# Tuning an antibody against a RadC-like JAB domain

The target is a RadC-like JAB domain-containing protein from Sphingomonadaceae.

Target sequence: MPLLDSTQFLLLNDEWTPIHRVSADDDWREVVHELLQHDSQWLVIEQQRFDDQSPAPRWADIRFSRAISRRLRPIEVKLADHVIQGRGHHFSFRAAGLL

Starting antibody Fv, with heavy (HC) and light (LC) chains each numbered sequentially: VH: QVQLVQSGAEVKKPGASVKVSCKASGYNFILGGIHWVRQAPGQGLEWMGYIRPKKGNTKYAQNFQDRVTMTRDTSISTAYMELSRLRSDDTAVYYCARGVGPVSGLFFEYWGQGTTVTVSS VL: DIVMSQSPSSLSASVGDRVTITCKSSQSLYKSNLQENLLAWYQQKPGKSPKLLIYWASNLESGVPDRFSGSGSGTDFTLTISSLQPEDFATYYCQQAYNLRTFGQGTKLEIK

Predicted complex (target, then binder):
């Protein structure tokens, strides 16, 4: 997890409609419980850059994105996007071709 | 990247129907809804409804419920809006619109170029 | 249906001015499951398709200049342009996404 950044998970239905948001600081078992409770098959990583710094991706962000994807694979949930906010702008992994 | 390309302008007589197409590219067509919004000359934006391409289910604004039909053809990534029993006050620019990212998917991040429909005797 | 009311209907301002446009909904747009207000702001220039400026009441869309900001919650929302530029001549619309979609009637901004 990128140091000092604030991160949340946005749960989506099968048509990519947001239905629930959970903190990435929660125990992963809590995150899985929410995913199963809402029958969510898609998840977005929402990341706010510490001190509102540039949203440009760093290696730690790429590693985090991949780690979450690996943890989601056994429960058949996919990463729809990883979005980083900073300085009034955002970076989308999916729009950049990283997903 | 993401593009919504609409069919060309139409001139219709009152009582006729018009069918406008919206071809999508640069994203997974079946994810998220395609909305239709119109704008009469000098007027504001008016939401007409949406279609969800995956299942083909629709929702329409109340004042269009009995005259509008929205469909899609997933094999060519194209959505359609058909408005029947046209009246002169249906003269407007018709847009298709959508979001493609989950953060912006509730809102209209991408818009087609608009299709002018003119209804006159 | 959720009614969206904008004010003013039109205004004139000079380059460099701070401009505010307000939008009021007939019911709260706050969705607790998402912890977000489901409101967006759009800019439309003559002859062009609308352009998304602000989503979730306060989030700036990619490529939108920092002089634009959104604020408010519940039923009352504001779009602010901190230092008006000549290219900001346009009509501005708010739009709710809480239940279906509804646009405000628009605010036409003219630059003196």
């Amino acid at each position: 997890m990128p140091l000092l950044d604030s991160t949340q998970f946005l749960l989506l239905n099968d048509e990519w409609t947001p239905i629930h948001r959970v903190s990435a600081d929660d125990d992963w078992r809590e995150v899985v419980h929410e995913l199963l409770q809402h029958d969510s098959q898609w998840l977005v990583i929402e990341q706010q850059r510490f001190d509102d710094q540039s949203p440009a991706p760093r290696w730690a962000d790429i590693r985090f994105s991949r780690a979450i994807s690996r943890r989601l694979r056994p429960i058949e949930v996919k990463l729809a996007d990883h979005v980083i906010q900073g300085r009034g702008h955002h970076f989308s992994f999916r729009a950049a071709g990283l997903l | 990247q993401v593009q919504l390309v609409q069919s060309g302008a139409e001139v219709k007589k009152p009582g006729a129907s018009v069918k406008v197409s919206c071809k999508a590219s640069g994203y997974n067509f079946i994810l998220g809804g395609i909305h239709w919004v119109r704008q009469a000359p000098g007027q504001g934006l008016e939401w007409m409804g949406y279609i969800r391409p995956k299942k083909g289910n629709t929702k329409y604004a109340q004042n269009f419920q009995d005259r509008v039909t929205m469909t899609r053809d997933t094999s060519i990534s194209t959505a359609y809006m058909e408005l029947s029993r046209l009246r002169s006050d249906d003269t407007a620019v018709y847009y298709c619109a959508r979001g493609v990212g989950p953060v912006s998917g509730l809102f209209f991040e991408y818009w087609g170029q608009g299709t002018t429909v003119t209804v006159s005797s | 249906d959720i009614v969206m009311s904008q004010s003013p209907s039109s205004l004139s301002a000079s380059v460099g001015d701070r401009v505010t446009i307000t939008c009021k909904s007939s019911q709260s747009l706050y969705k607790s499951n998402l912890q977000e207000n489901l409101l967006a702001w759009y800019q439309q220039k003559p002859g062009k398709s609308p352009k998304l400026l602000i989503y979730w009441a306060s989030n700036l869309e990619s490529g939108v200049p920092d002089r634009f900001s959104g604020s408010g919650s519940g039923t009352d929302f504001t779009l602010t342009i901190s230092s008006l530029q000549p290219e900001d001549f346009a009509t501005y619309y708010c739009q709710q996404a809480y239940n279906l979609r509804t646009f405000g009637q628009g605010t036409k901004l003219e630059i003196k």

All structures and binding effects here are computed rather than measured, so they may be mistaken.

## 1. HC L31E and HC K55L

Pairing HC L31E with HC K55L is predicted to destabilize the complex relative to the starting design. HC Leu31, in CDR-H1, originally rests against target Trp16, while HC Lys55, in CDR-H2, just reaches target Asp14.

The variant cannot be placed reliably, so its contacts are unknown. Trading a hydrophobic contact for a carboxylate and removing a positive charge could both be costly beside the acidic target residues Asp14 and Glu15. The starting design remains the current lead.

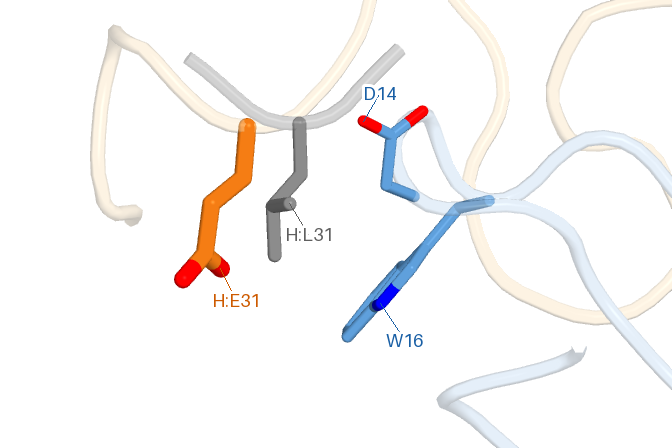
HC L31E, laid onto the earlier pose near target Asp14 and Trp16, with the old side chain in gray, the new one in orange and target residues in blue. Only one of the repeated predictions is pictured each time, with dashes for its possible hydrogen bonds; some don't hold up in repeat predictions, and the text doesn't count them.

## 2. HC L31F and HC K55E

At the same positions, HC L31F and HC K55E are also predicted to destabilize the complex, again leaving the binding geometry uncertain. Phenylalanine stays hydrophobic but may not fit against target Trp16 as leucine does, and glutamate could be repelled by target Asp14. Either mutation could be responsible.

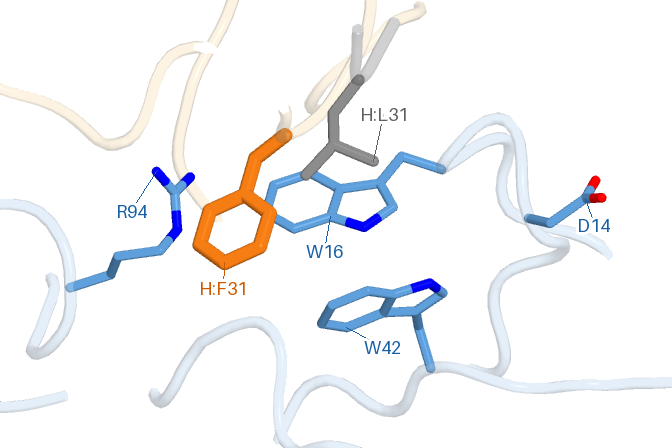
HC L31F with target Asp14, Trp16, Trp42 and Arg94.

## 3. HC R52L and LC E36N

The variant carrying HC R52L and LC E36N is predicted to stabilize the complex and becomes the current lead. In CDR-H2, leucine gives up arginine's salt bridge to target Glu15 but still lies against that residue. In CDR-L1, asparagine loses glutamate's salt bridge to target Arg21 and only grazes it.

Elsewhere, HC Lys54 gains contact with target Glu15, HC Pro102 meets target Val83, and LC Gln35 hydrogen bonds to target Gln8, although LC Trp56 loses its packing against target Arg21. Exposed salt bridges often contribute little because their charges are already well solvated, so the new contacts may outweigh the losses.

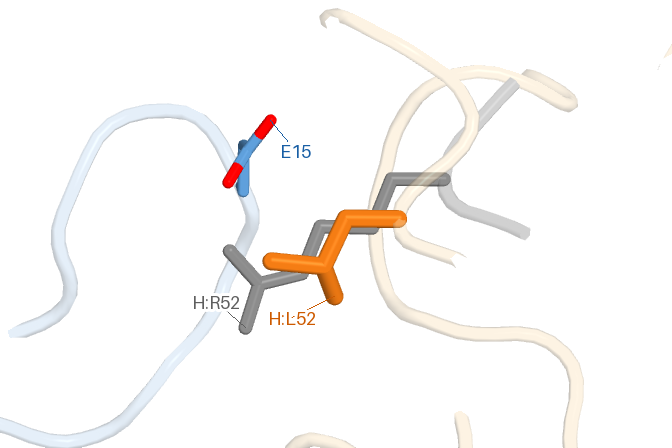
HC R52L beside target Glu15.

## 4. LC N33G and LC Y55R

Adding LC N33G and LC Y55R to the current lead is predicted to destabilize the complex. LC Asn33, in CDR-L1, hydrogen bonds to the backbone of target Ile19. Glycine loses this bond and keeps only the main-chain bond to target Arg21. The framework residue LC Tyr55 both packs against and hydrogen bonds to target His90, whereas arginine finds no lasting partner.

The salt bridge from HC Lys54 to target Asp14 also disappears, as does the bond from LC Gln35 to target Gln8. Both mutations plausibly contribute, and neither is kept.

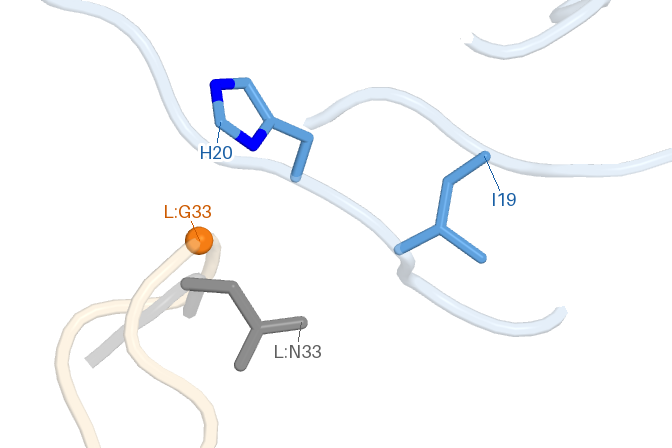
LC N33G next to target Ile19 and His20.

## 5. LC L34T and LC S62E

Together, LC L34T and LC S62E are predicted to destabilize the complex severely. In the current lead, LC Leu34 of CDR-L1 lies across target Pro18, Ile19 and His20, and its backbone hydrogen bonds to target Arg21. LC Ser62 of CDR-L2 sits against target His90 and bonds to it through its own backbone.

No dependable arrangement emerges for the variant. Threonine may be too short and polar to replace leucine, while glutamate may crowd target His90.

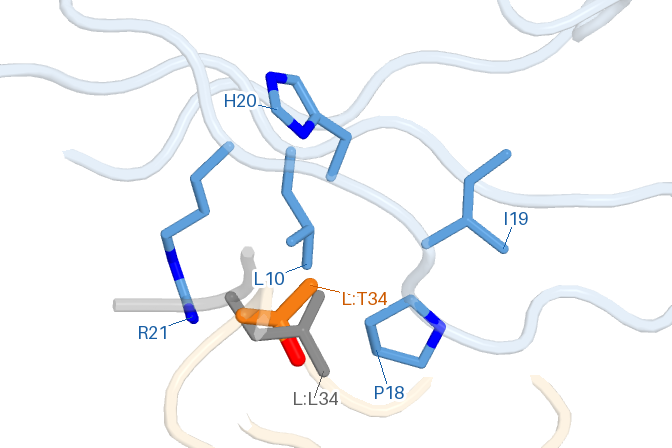
LC L34T with target Leu10 and Pro18 through Arg21.

## 6. HC K55R and LC E61Q

HC K55R with LC E61Q is predicted to stabilize the complex, and both are carried forward. Where HC Lys55 only brushes target Glu15, arginine forms salt bridges with both target Asp14 and Glu15. Its broad guanidinium group is well suited to spanning neighboring carboxylates.

LC position 61, in CDR-L2, makes only glancing contact with target His90 before and after. Arginine is therefore the likelier contributor, though the pair does not isolate it.

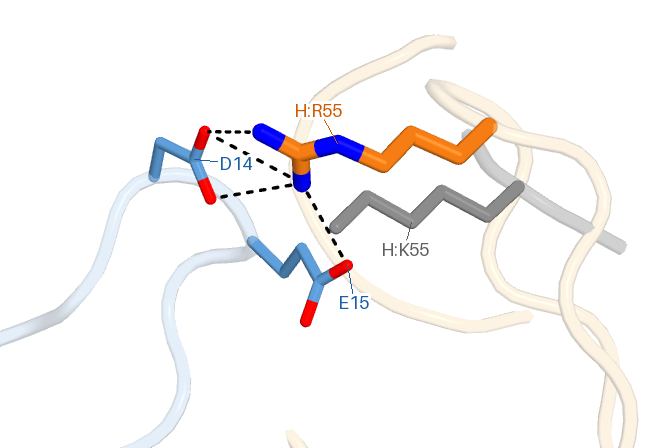
HC K55R beside target Asp14 and Glu15.

## 7. HC L52V and LC N33L

This variant combines HC L52V and LC N33L and is predicted to destabilize the complex. Valine preserves the packing against target Glu15. LC Leu33 picks up contact with target His20, but its nonpolar side chain cannot bond to the backbone of target Ile19.

Although LC Trp56 gains contact with target Pro18, HC Gly32 loses its main-chain bond to target Glu15 and HC Lys54 lets go of target Asp14. The added packing seems a poor trade for those polar interactions.

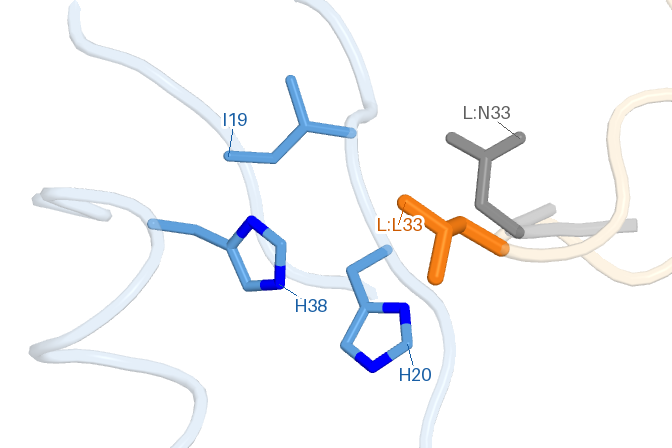
LC N33L with target Ile19, His20 and His38.

## 8. HC G32W and LC S62L

With HC G32W and LC S62L, the prediction is a strongly destabilized complex. In the current lead, HC Gly32 of CDR-H1 bonds backbone to backbone with target Glu15, and LC Ser62 nestles against target His90. The variant's placement is too uncertain to read contacts from, but both mutations add bulk where a small residue approaches the target closely, so crowding is a reasonable guess.

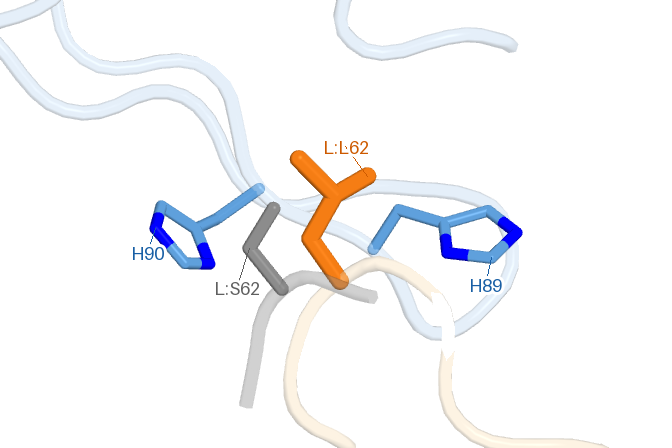
LC S62L near target His89 and His90.

## 9. LC L34E

On its own, LC L34E is predicted to destabilize the complex greatly. No trustworthy pose remains, but this time the effect belongs to a single mutation. Leucine covers target Pro18, Ile19 and His20, and glutamate in its place would probably sacrifice hydrophobic packing while partly burying a charge. The nearby positive charge of target Arg21 does not appear to compensate.

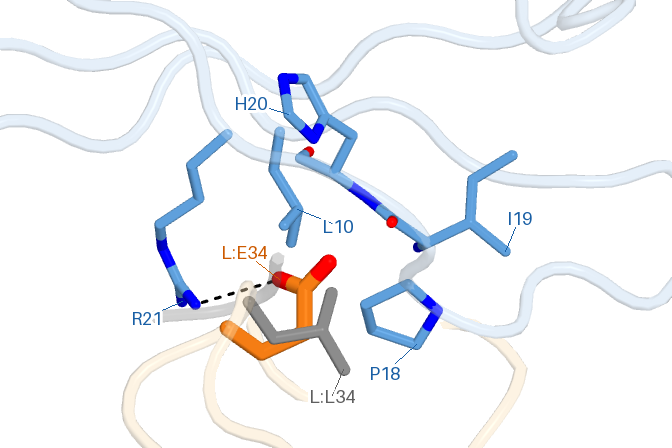
LC L34E with target Leu10 and Pro18 through Arg21.

## 10. LC N33H

The single mutation LC N33H is predicted to destabilize the complex. Histidine keeps the main-chain bond to target Arg21 and leans on target His20, but loses the hydrogen bond to the backbone of target Ile19. HC Lys54 also stops packing against target Asp14.

Glycine, leucine and histidine all forfeit the same bond to target Ile19, which suggests that asparagine's amide has the length and geometry this spot needs.

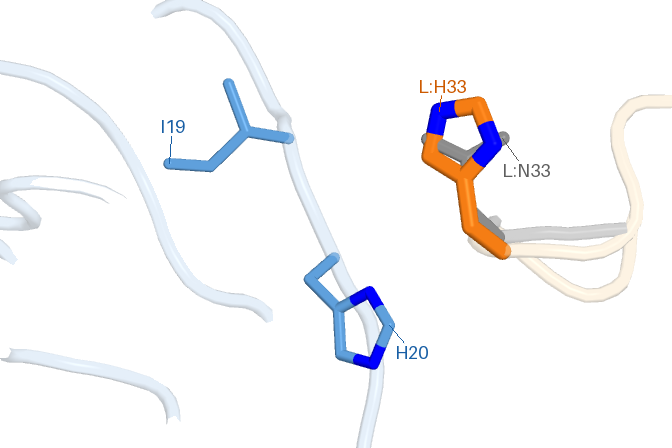
LC N33H beside target Ile19 and His20.

## 11. LC R101Y

LC R101Y, in CDR-L3, is predicted to stabilize the complex and joins the current lead. Neither arginine nor tyrosine makes persistent contact with the target, so the contacts do not explain the gain. An indirect effect on the antibody's own loops is possible.

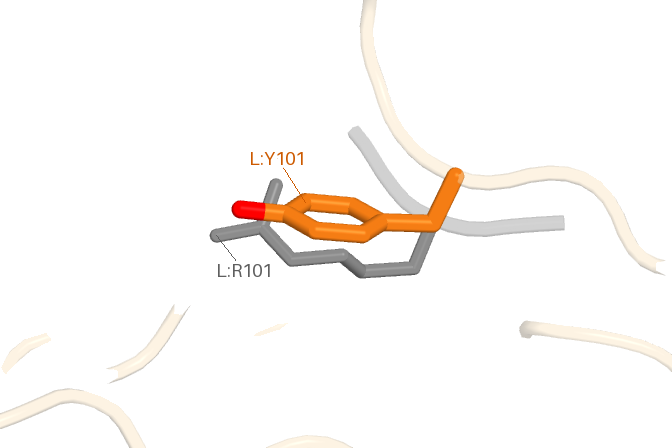
LC R101Y, with no target residue close enough to draw.

## 12. HC S104F and LC L34E

Combining HC S104F with LC L34E is predicted to destabilize the complex sharply. HC Ser104, in CDR-H3, only skims target Trp16 and Pro18, while LC Leu34 covers target Pro18 through His20. The variant has no well-defined binding mode. Because LC L34E alone already carries a large predicted penalty, this says little about the phenylalanine except that it offers no rescue.

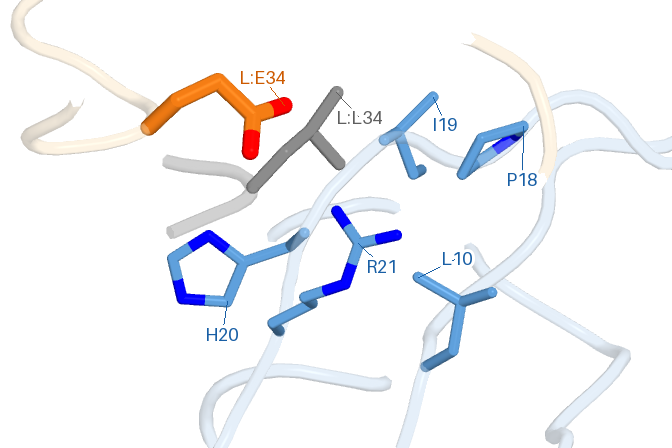
LC L34E in this variant, with target Leu10 and Pro18 through Arg21.

## 13. HC L31I and HC G32L

The adjacent mutations HC L31I and HC G32L are predicted to destabilize the complex. Isoleucine maintains contact with target Trp16, and the new leucine packs there too. However, HC position 32 loses its main-chain bond to target Glu15. Farther away, HC Pro102 gains packing against target Asp81, while HC Lys54 loses packing against target Asp14.

As with HC G32W, a bulky side chain may prevent the close backbone approach that glycine allows, though neither substitution is tested alone.

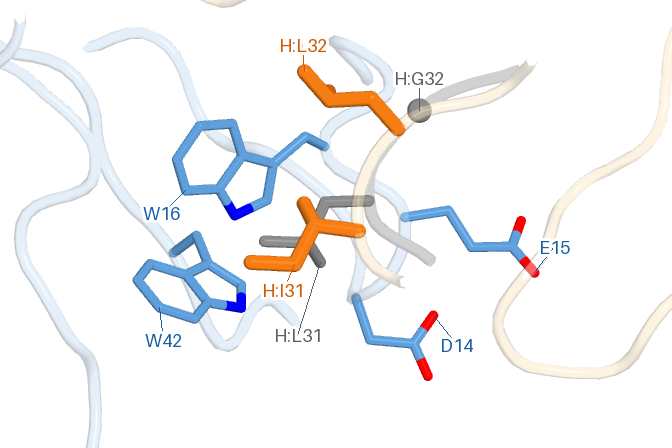
HC L31I and HC G32L with target Asp14, Glu15, Trp16 and Trp42.

## 14. HC G101S

Introducing HC G101S is predicted to stabilize the complex, making this variant the current lead. Like glycine, serine at this CDR-H3 position hardly reaches target Trp16. The differences appear around it: HC Pro102 now packs against target Asp81, HC Val103 against target Val83, and LC Trp56 against target Pro18. Serine is less flexible than glycine and may hold the loop in a shape that seats these residues better.

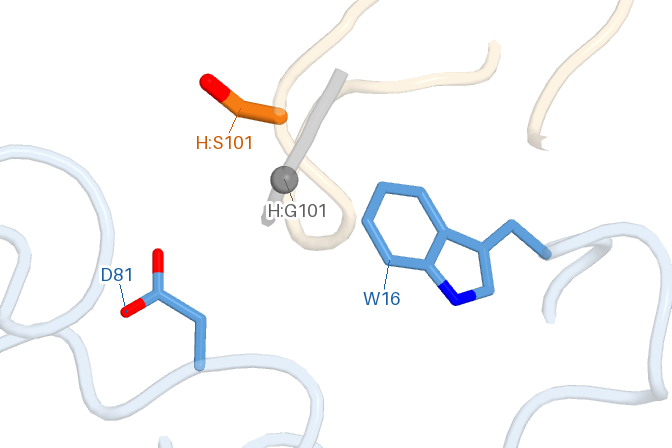
HC G101S near target Trp16 and Asp81.

## 15. HC I34S and LC N59T

HC I34S and LC N59T are predicted to leave the stability of the complex essentially unchanged. HC position 34, in CDR-H1, has no sustained target contact with either side chain. In CDR-L2, threonine adds only a faint touch on target Gln85. Both positions seem peripheral to the interface, and the current lead stays as it is.

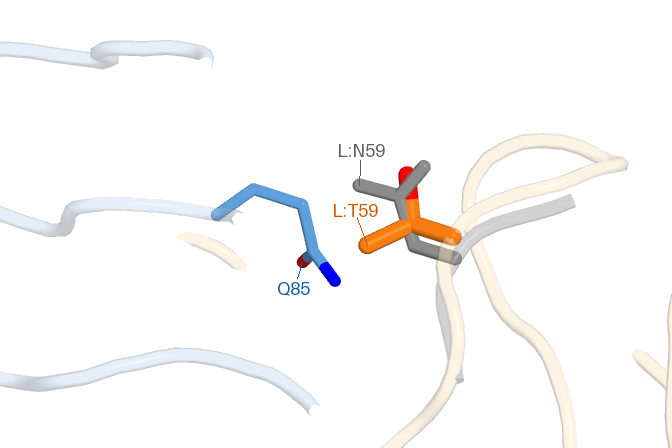
LC N59T near target Gln85.

## 16. HC L31D and LC L34T

For HC L31D with LC L34T, a large destabilization of the complex is predicted. The antibody shifts on the target, and HC Asp31 leaves target Trp16 to contact target Trp42 and form a salt bridge with target Lys78. LC Thr34 retains leucine's partners and adds target Leu10.

HC Tyr50 gains a hydrogen bond to target Glu15, but HC Gly32 loses its own bond to that residue, and HC Lys54 loses its salt bridge to target Asp14. The new contacts apparently cannot replace the original fit, and threonine may bury less nonpolar surface than leucine even while touching the same residues.

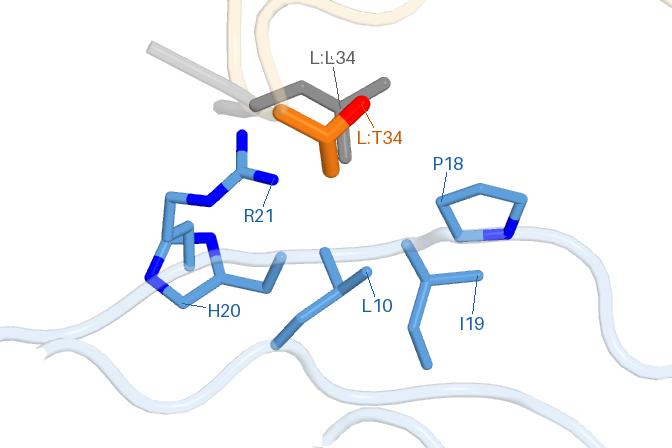
LC L34T in this variant, with target Leu10 and Pro18 through Arg21.

## 17. LC W56Y and LC L60S

In CDR-L2, LC W56Y and LC L60S are predicted to destabilize the complex. Tryptophan presses against target Pro18 and Arg21, which tyrosine scarcely reaches. Leucine rests on target Gly88, whereas serine merely grazes target Gly88 and His90. Both smaller side chains give up packing, which probably accounts for their combined cost.

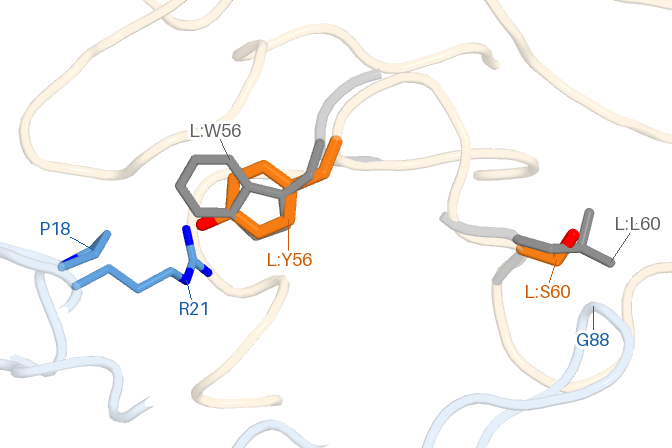
LC W56Y and LC L60S with target Pro18, Arg21 and Gly88.

## What this target wants from a binder

The best design overall is variant 14, predicted to form a far more stable complex than the starting antibody. It carries HC R52L, K55R and G101S together with LC E36N, E61Q and R101Y, and its interface is modelled with confidence.

Final sequence: VH: QVQLVQSGAEVKKPGASVKVSCKASGYNFILGGIHWVRQAPGQGLEWMGYILPKRGNTKYAQNFQDRVTMTRDTSISTAYMELSRLRSDDTAVYYCARGVSPVSGLFFEYWGQGTTVTVSS VL: DIVMSQSPSSLSASVGDRVTITCKSSQSLYKSNLQNNLLAWYQQKPGKSPKLLIYWASNLQSGVPDRFSGSGSGTDFTLTISSLQPEDFATYYCQQAYNLYTFGQGTKLEIK

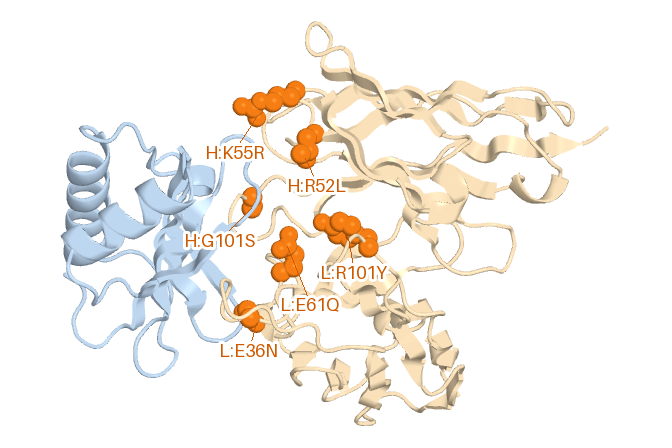
The final complex, with the target in pale blue, the antibody in pale orange and side chains that differ from the start as orange spheres.

At the target loop containing Asp14, Glu15 and Trp16, the predictions favor positive charge from HC Lys54 and Arg55, hydrophobic packing from HC Leu31 and Leu52, and the backbone hydrogen bond of HC Gly32. Placement of charge seems to matter, since the favored design has arginine at HC position 55 but does without it at 52.

Along target Pro18 through Arg21, they favor the hydrophobic LC Leu34 and the hydrogen-bonding amide of LC Asn33, each supported by a single-mutation variant. LC Gln35 adds hydrogen bonds, while LC Trp56 and HC Leu106 supply packing. Nearby, HC Pro102 and Val103 cover the target surface around Val44 and Val83, and LC Leu60 meets target Gly88. HC Ser101 and LC Tyr101 are favored despite little or no direct contact.

The predictions argue most clearly against glutamate at LC position 34 and against losing the amide of LC Asn33. Paired mutations also caution against acidic residues at HC positions 31 and 55, bulk at HC 32 or LC 62, threonine at LC 34, arginine at LC 55, and smaller side chains at LC 56 and 60.